Researcher: What is the target, and where does the binder sit?

Modeller: It is a UspA domain protein from Halobacteria. The site comprises an exposed strand, neighbouring helices bearing leucines and arginines, and the start of the chain. The structures and binding effects discussed here are all model predictions, not experimental findings.

Researcher: The target sequence is: MTDLLQRTLVPVKNSDDAIATCTALADYLDGDTKLVAILHVAEQTEGYMDHASPEALRERANELFALCGKQLDESLPVRTELRFGTDVVEEIAEAAVELDVDAIVFRPCSERRLTDLLSGDAERRLLRNAPCPVVTLSDDGGVSEVSA

The starting design, a 70-residue minibinder, is: SSKKITEIEAFDEDGLLIIEFKDENGKVLLAVQLRPPPVSELTIPGYSLEIISYYDENGEEKWKVIIRKN

Predicted complex (target, then binder):
Amino acid sequence: MTDLLQRTLVPVKNSDDAIATCTALADYLDGDTKLVAILHVAEQTEGYMDHASPEALRERANELFALCGKQLDESLPVRTELRFGTDVVEEIAEAAVELDVDAIVFRPCSERRLTDLLSGDAERRLLRNAPCPVVTLSDDGGVSEVSA
Amino acid sequence: SSKKITEIEAFDEDGLLIIEFKDENGKVLLAVQLRPPPVSELTIPGYSLEIISYYDENGEEKWKVIIRKN
Repeated sequence: MTDLLQRTLVPVKNSDDAIATCTALADYLDGDTKLVAILHVAEQTEGYMDHASPEALRERANELFALCGKQLDESLPVRTELRFGTDVVEEIAEAAVELDVDAIVFRPCSERRLTDLLSGDAERRLLRNAPCPVVTLSDDGGVSEVSA
Repeated sequence: SSKKITEIEAFDEDGLLIIEFKDENGKVLLAVQLRPPPVSELTIPGYSLEIISYYDENGEEKWKVIIRKN
């Protein structure tokens, strides 16, 4: 029996994504949470020179990590991870295995199905090749109540 | 306002098993994607899921999701 939200990997690409994903995720986390691994991949593009220095990329990543941390309860076991690579999907998959996460968490647009992610090449590759389940969360977190 | 899961839909899309948890308006509150062969048992907050594969009368692989409230 796997609790999918005990150990999560949370890839974040930019400030809006960091805030929205972590805000939505916070509603599902509690004292049973074992790991929230926030990942940023600094993408290196083949055939084109990336002019940002490693120091600048690290400072940008630290800004994203701080934004995520502001959305999460201070008691949560948050870890931050910066990786560099030419293939973001590969880096996400590798991190998921190395950190032994139960799920990779993404935020879709609130009115989209998970299958909307399959229309993008990178998203399709991630959903089909992830080493663990992928979870998407609505952007309007809140109290969920289920009738039996 | 409170959100309530009133519908759970499981389906196969492009070789992936997808489980969507929806409110009364059909809005997806949470979705899980599983790569085949799926984990046979998993939990999310409030639920335990058992995933069983079988073959229908045409020989096509199908999935049954048994959901229990914790």

Each mutant is compared with the parent, the best design so far. What happens when the binder changes lysine 3 to leucine and phenylalanine 11 to tyrosine?

Modeller: Predicted affinity is about the same, so the parent stays. Lys3 forms a salt bridge with target Asp140, and Phe11 touches target Thr115. Leucine removes a charge and tyrosine adds a hydroxyl, but the mutant's position on the target is too uncertain to assign new contacts.

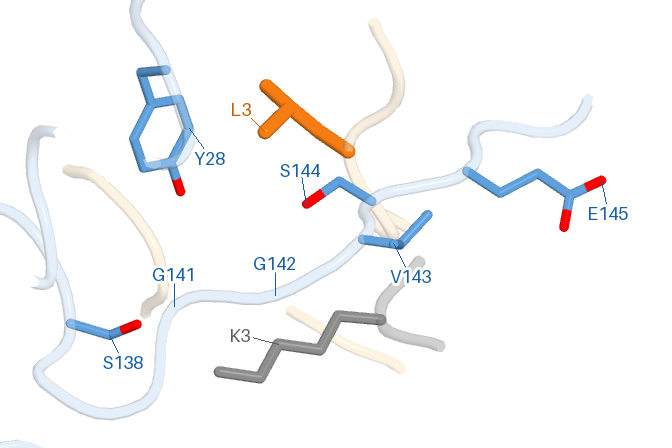
Lysine 3 to leucine, laid onto the parent's pose near target Tyr28, Ser138 and Glu145, with the old side chain gray, the new one orange and target residues blue. The close-ups each come from a single predicted structure, whose polar contacts are dashed; a bond that most other predictions lack is treated as absent in the text.

Researcher: What about alanine 31 to tyrosine with glutamine 33 to lysine?

Modeller: The pair is predicted to impair binding and is dropped. Both positions lie on the binder's third strand, whose backbone hydrogen-bonds to target Thr136 and Val134. Ala31 also touches target Leu114, and Gln33 target Leu127. A bulky ring or a charge may fit poorly there, but the mutant has no reliable pose to show it.

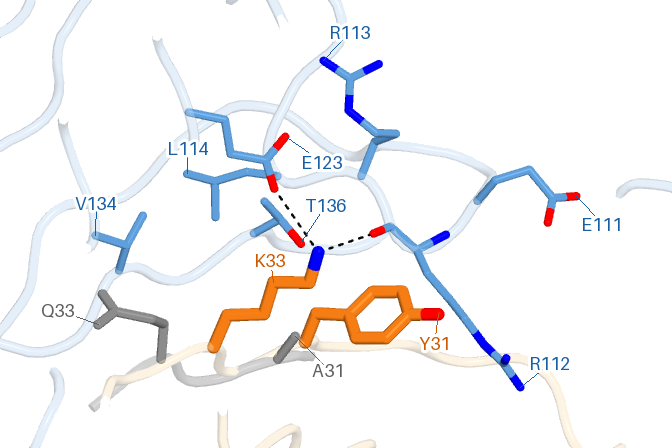
Alanine 31 to tyrosine and glutamine 33 to lysine, with target Arg113, Leu114, Val134 and Thr136.

Researcher: And glutamine 33 to isoleucine?

Modeller: Predicted affinity rises sharply, and this becomes the parent. Ile33 keeps glutamine's backbone bond to target Val134 and its contact with Leu127, while adding side-chain contact with Leu114 and Val134. A branched hydrocarbon probably suits this nonpolar patch better than an amide does. The gain comes despite binder Ile5 and Tyr47 losing touch with target Val146.

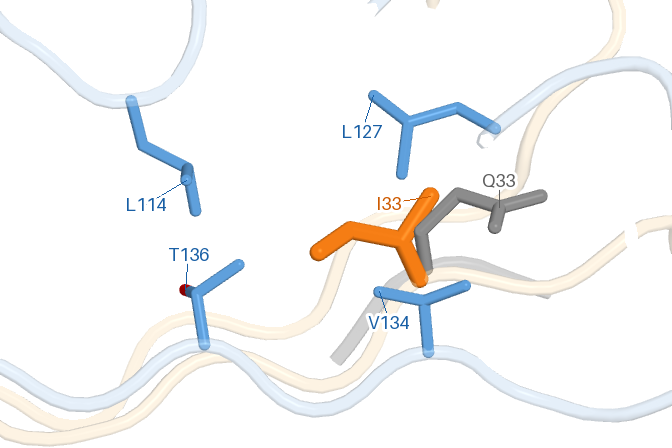
Glutamine 33 to isoleucine, with target Leu114, Leu127, Val134 and Thr136.

Researcher: How does alanine 31 to valine with isoleucine 33 to glutamine compare?

Modeller: It is inferior by the score, so Ile33 stays. Val31 retains alanine's contacts, but Gln33 gives up the packing against target Leu114 and Val134. Binder Arg35 also loses a hydrogen bond to the backbone of target Ala130. Undoing the earlier gain plausibly contributes, and valine's share cannot be separated here.

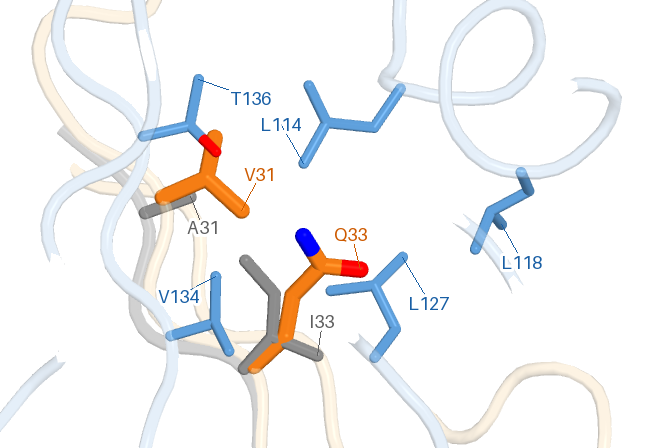
Alanine 31 to valine and isoleucine 33 to glutamine, with target Leu114, Leu127, Val134 and Thr136.

Researcher: What does lysine 3 to glycine do?

Modeller: Predicted binding hardly changes, and the parent is retained. The salt bridge to target Asp140 disappears, and glycine makes no lasting contact. An exposed charge pair on a loop may be worth little, since water competes for both partners.

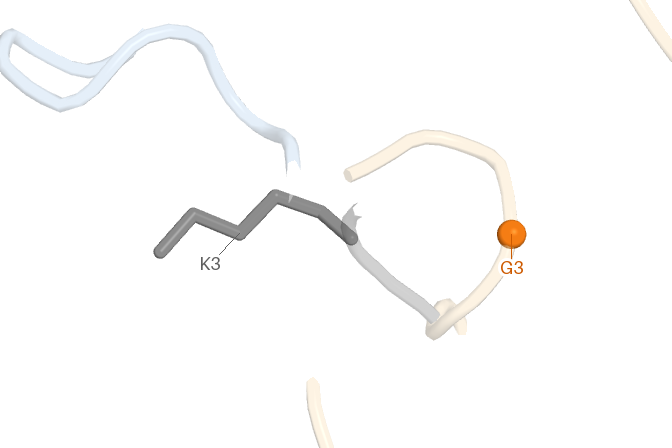
Lysine 3 to glycine, with the old binder laid onto the new pose and no target residue close enough to draw.

Researcher: Suppose we change leucine 29 to isoleucine and alanine 31 to proline.

Modeller: That is predicted to destabilize the complex severely, so it is discarded. In the parent, these residues make backbone hydrogen bonds to target Ser138 and Thr136, respectively. Proline lacks an amide hydrogen and distorts strands, making it the likelier cause, though it is not tested alone and the mutant cannot be placed with confidence.

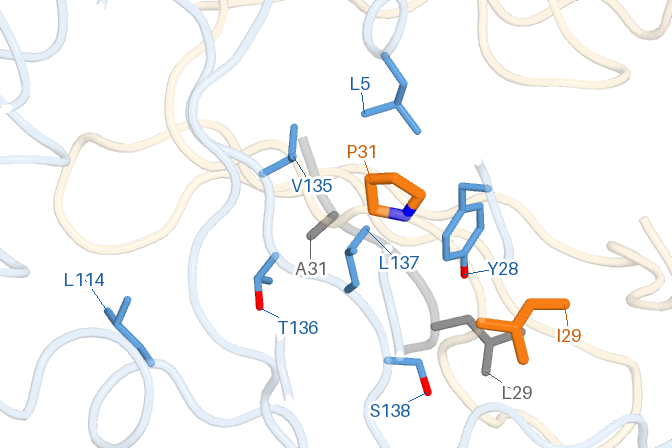
Leucine 29 to isoleucine and alanine 31 to proline, with target Leu114, Thr136, Leu137 and Ser138.

Researcher: What about lysine 27 to arginine?

Modeller: The two designs are level by the score, and lysine stays. This loop residue rests against target Asp140, which arginine only grazes despite carrying the same charge. Binder Glu41 also loses contact with target Met1. Neither contact seems decisive.

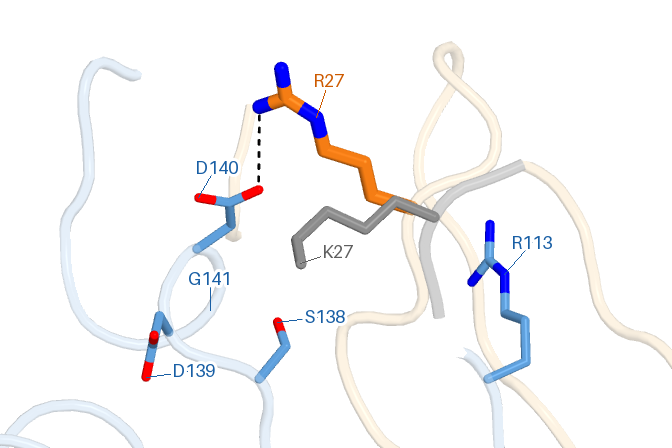
Lysine 27 to arginine, with target Arg113, Ser138, Asp139 and Asp140.

Researcher: And leucine 30 to valine?

Modeller: Predicted affinity falls, so leucine is kept. From the third strand, Leu30 reaches target Tyr28, Val135 and Leu137. The shorter valine misses Val135, and binder Arg35 loses its bond to target Ala130. Leucine probably fills this hydrophobic space more completely.

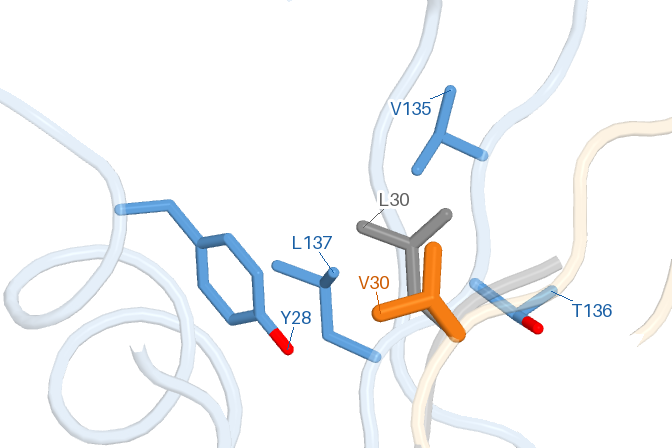
Leucine 30 to valine, with target Tyr28, Val135, Thr136 and Leu137.

Researcher: How does valine 32 to tryptophan with glutamate 41 to threonine fare?

Modeller: It is predicted to impair binding and is not carried forward. Trp32 keeps valine's contact with target Leu4 and adds Val135, which binder Leu30 loses. On the fourth strand, Thr41 only brushes target Met1 and lacks glutamate's backbone bond to Thr2. Binder Thr43 also loses its backbone bonds to target Thr2 and Leu4. Either replacement could be loosening this strand pairing.

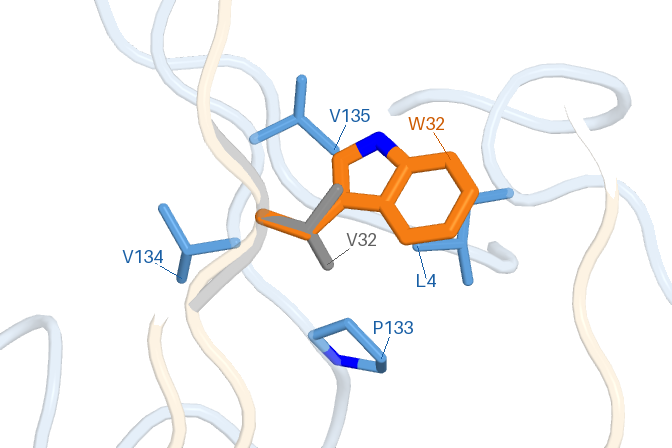
Valine 32 to tryptophan, with target Leu4, Pro133, Val134 and Val135.

Researcher: What happens with proline 45 to glutamate?

Modeller: Predicted affinity holds steady, leaving the parent in place. This loop position keeps target Tyr28 but releases Leu5, which binder Ile44 picks up. Binder Lys3 gains a salt bridge to target Asp27, while Leu30 and Ile33 lose target Val135 and Val134, respectively. The shifts may offset one another.

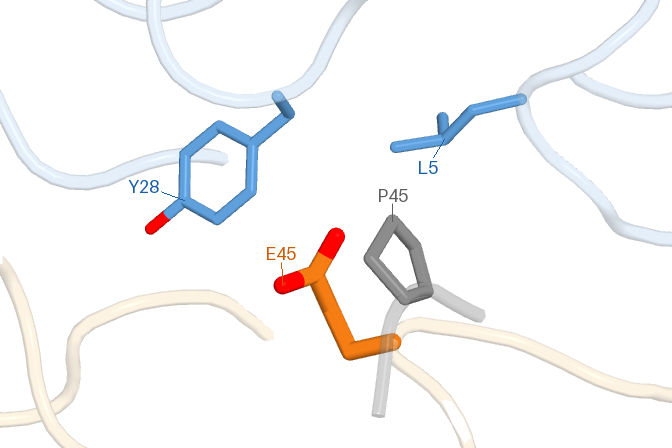
Proline 45 to glutamate, with target Leu5 and Tyr28.

Researcher: And glutamate 13 to valine with valine 32 to isoleucine?

Modeller: The complex is predicted to be about as stable, so neither is adopted. On the first strand, Val13 settles against target Leu118, which glutamate only skims. Ile32 meets target Leu4 just as valine does. The added hydrophobic contact brings no evident benefit.

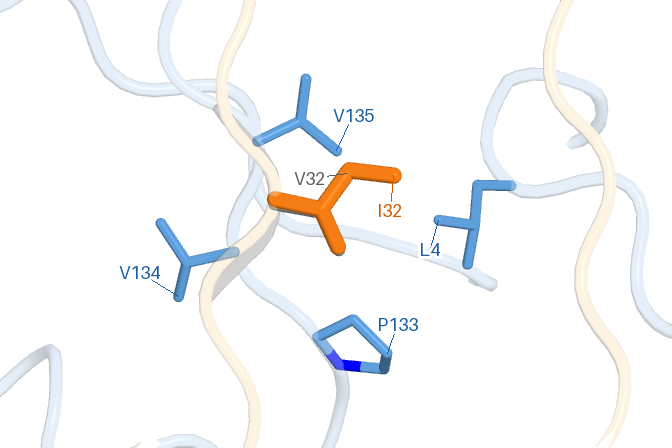
Valine 32 to isoleucine, with target Leu4, Pro133, Val134 and Val135.

Researcher: What about alanine 31 to serine with glutamate 41 to tryptophan?

Modeller: There is no clear difference by the score, and the parent stands. Ser31 loses target Leu114 but keeps the backbone bond to Thr136. Trp41 preserves both the contact with target Met1 and the backbone bond to Thr2. Such different side chains may be tolerated because the backbone pairing survives.

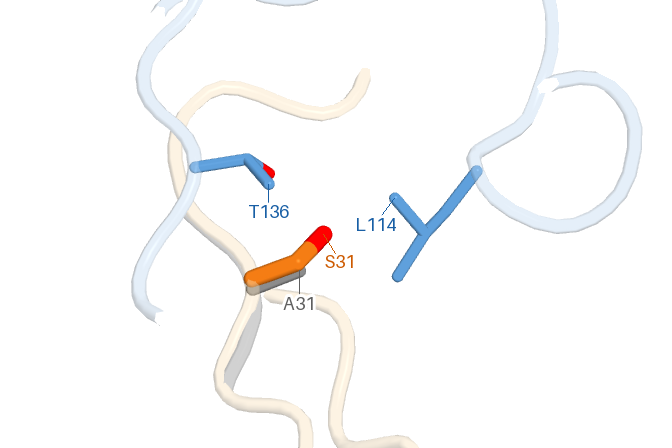
Alanine 31 to serine, with target Leu114 and Thr136.

Researcher: What does isoleucine 44 to leucine do?

Modeller: It leaves predicted binding essentially unchanged, so isoleucine remains. Leu44, on the fourth strand, adds target Leu5 to the existing contact with Leu4, and binder Leu42 gains target Thr2. Either isomer seems adequate for this nonpolar surface.

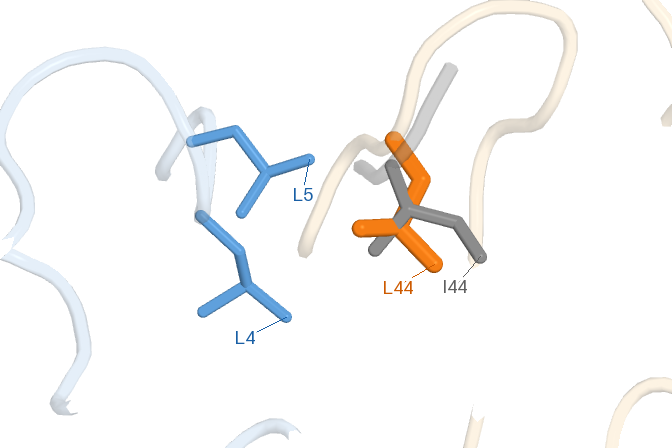
Isoleucine 44 to leucine, with target Leu4 and Leu5.

Researcher: How about aspartate 12 to asparagine, glutamate 13 to valine and isoleucine 33 to lysine?

Modeller: Together they are predicted to destabilize the complex, and all are dropped. Neither Asn12 nor Val13 holds a steady target contact. Lys33 gains a salt bridge to target Glu123 and touches Thr136, but it loses isoleucine's packing with Leu114 and Val134 and sits near the positive Arg113. Binder Asp14 also loses its salt bridge to target Arg124 and its backbone bond to Arg128. Lysine is the natural suspect, though it is not isolated.

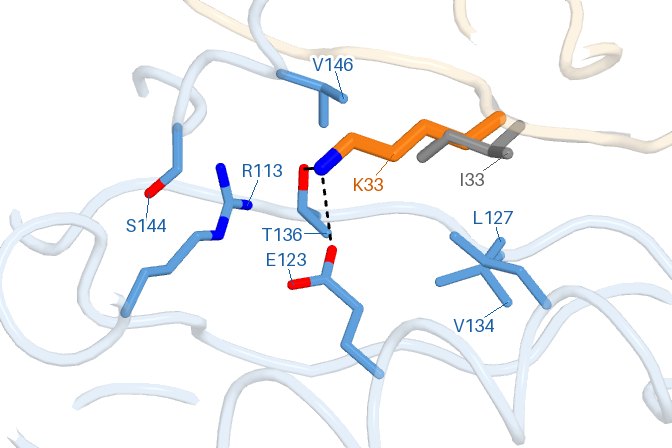
Isoleucine 33 to lysine, with target Arg113, Glu123, Leu127 and Val134.

Researcher: And alanine 31 to valine by itself?

Modeller: Predicted affinity falls, so alanine stays. The backbone bond to target Thr136 survives, but contact with Leu114 goes, and binder Ile33 loses target Val134. The serine mutant also loses Leu114 without an overall penalty, so valine's branched bulk is a likelier explanation than that missing contact.

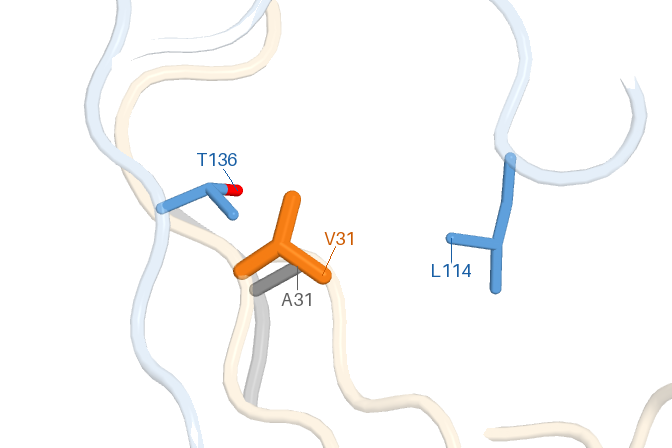
Alanine 31 to valine, with target Leu114 and Thr136.

Researcher: What about leucine 16 to phenylalanine with proline 45 to leucine?

Modeller: This pair is predicted to improve binding and becomes the parent. On the second strand, Leu16 touches only target Leu127, whereas Phe16 spreads across Leu118, Leu127 and Arg128. Leu45 keeps target Tyr28 and cedes Leu5 to binder Ile44. Binder Lys3 gains a salt bridge to target Asp27, while Asp14 loses its backbone bond to target Arg128 and Ile33 its packing with Val134. Glutamate at 45 causes similar shifts without a gain, which points toward the broad aromatic ring, though neither replacement is tested alone.

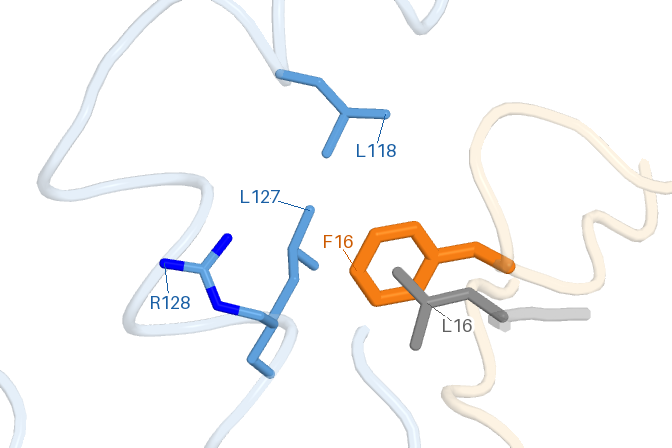
Leucine 16 to phenylalanine, with target Leu118, Leu127 and Arg128.

Researcher: And leucine 34 to glutamate, leucine 42 to isoleucine and threonine 43 to serine?

Modeller: The mutant is superior by the score, and all three are kept. Glu34 still touches target Pro133, and Ile42 still touches Leu4. Ser43 loses target Asp3 but keeps Met1, and its backbone now bonds to Thr2 as well as Leu4. Binder Glu41 also bonds to the Thr2 backbone, and Val39 gains target Pro133. Better pairing of the fourth strand may explain the gain, but no single replacement can be credited.

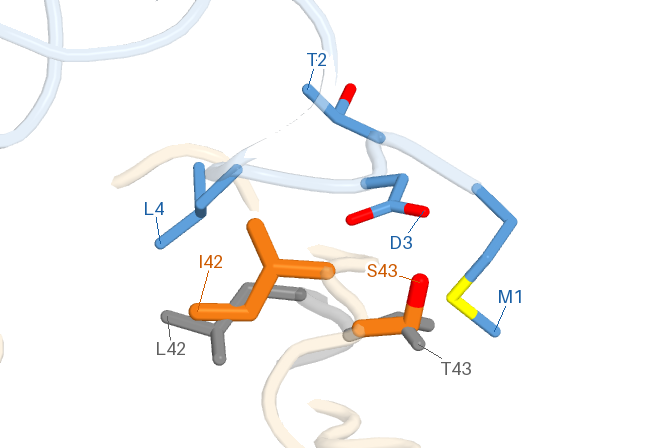
Leucine 42 to isoleucine and threonine 43 to serine, with target Met1, Thr2, Asp3 and Leu4.

Researcher: Which design is best overall?

Modeller: That last mutant, which is predicted to bind far better than the starting design and has a confidently modelled interface. It carries Phe16, Ile33, Glu34, Ile42, Ser43 and Leu45.

Its sequence is: SSKKITEIEAFDEDGFLIIEFKDENGKVLLAVIERPPPVSEISILGYSLEIISYYDENGEEKWKVIIRKN

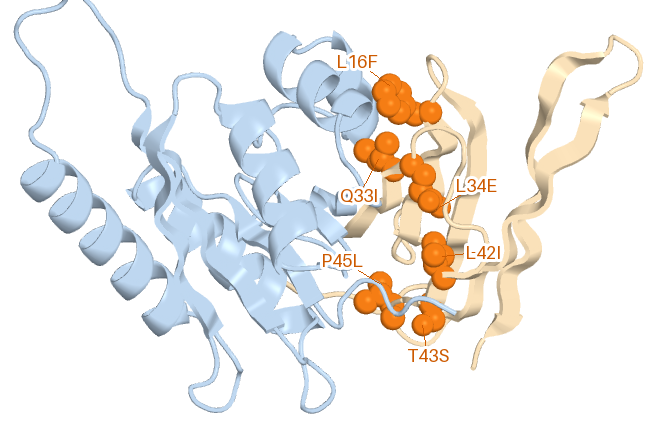
The final complex, with the target pale blue, the binder pale orange and side chains that differ from the start as orange spheres.

Researcher: So what does this target want from a binder?

Modeller: The predictions favor backbone pairing along two stretches: binder positions 29, 31 and 33 with target Ser138, Thr136 and Val134, and positions 41 and 43 with target Thr2 and Leu4.

Around that frame, they favor hydrophobic side chains of suitable size. Isoleucine at 33, against target Leu127, has the clearest support. Position 30 prefers leucine to valine against target Tyr28, Val135 and Leu137, while position 31 does best small. Medium aliphatic residues at 32, 42 and 44 cover target Leu4. Phenylalanine at 16 appears to suit target Leu118, Leu127 and Arg128, although that evidence comes from a paired change. The loop lysines at 3 and 27 seem to matter little.

The predictions disfavor valine at 31, valine at 30 and glutamine at 33. From combined replacements, they also suggest avoiding proline or tyrosine at 31, tryptophan at 32 and lysine at 33, along with anything that loosens the strand pairing.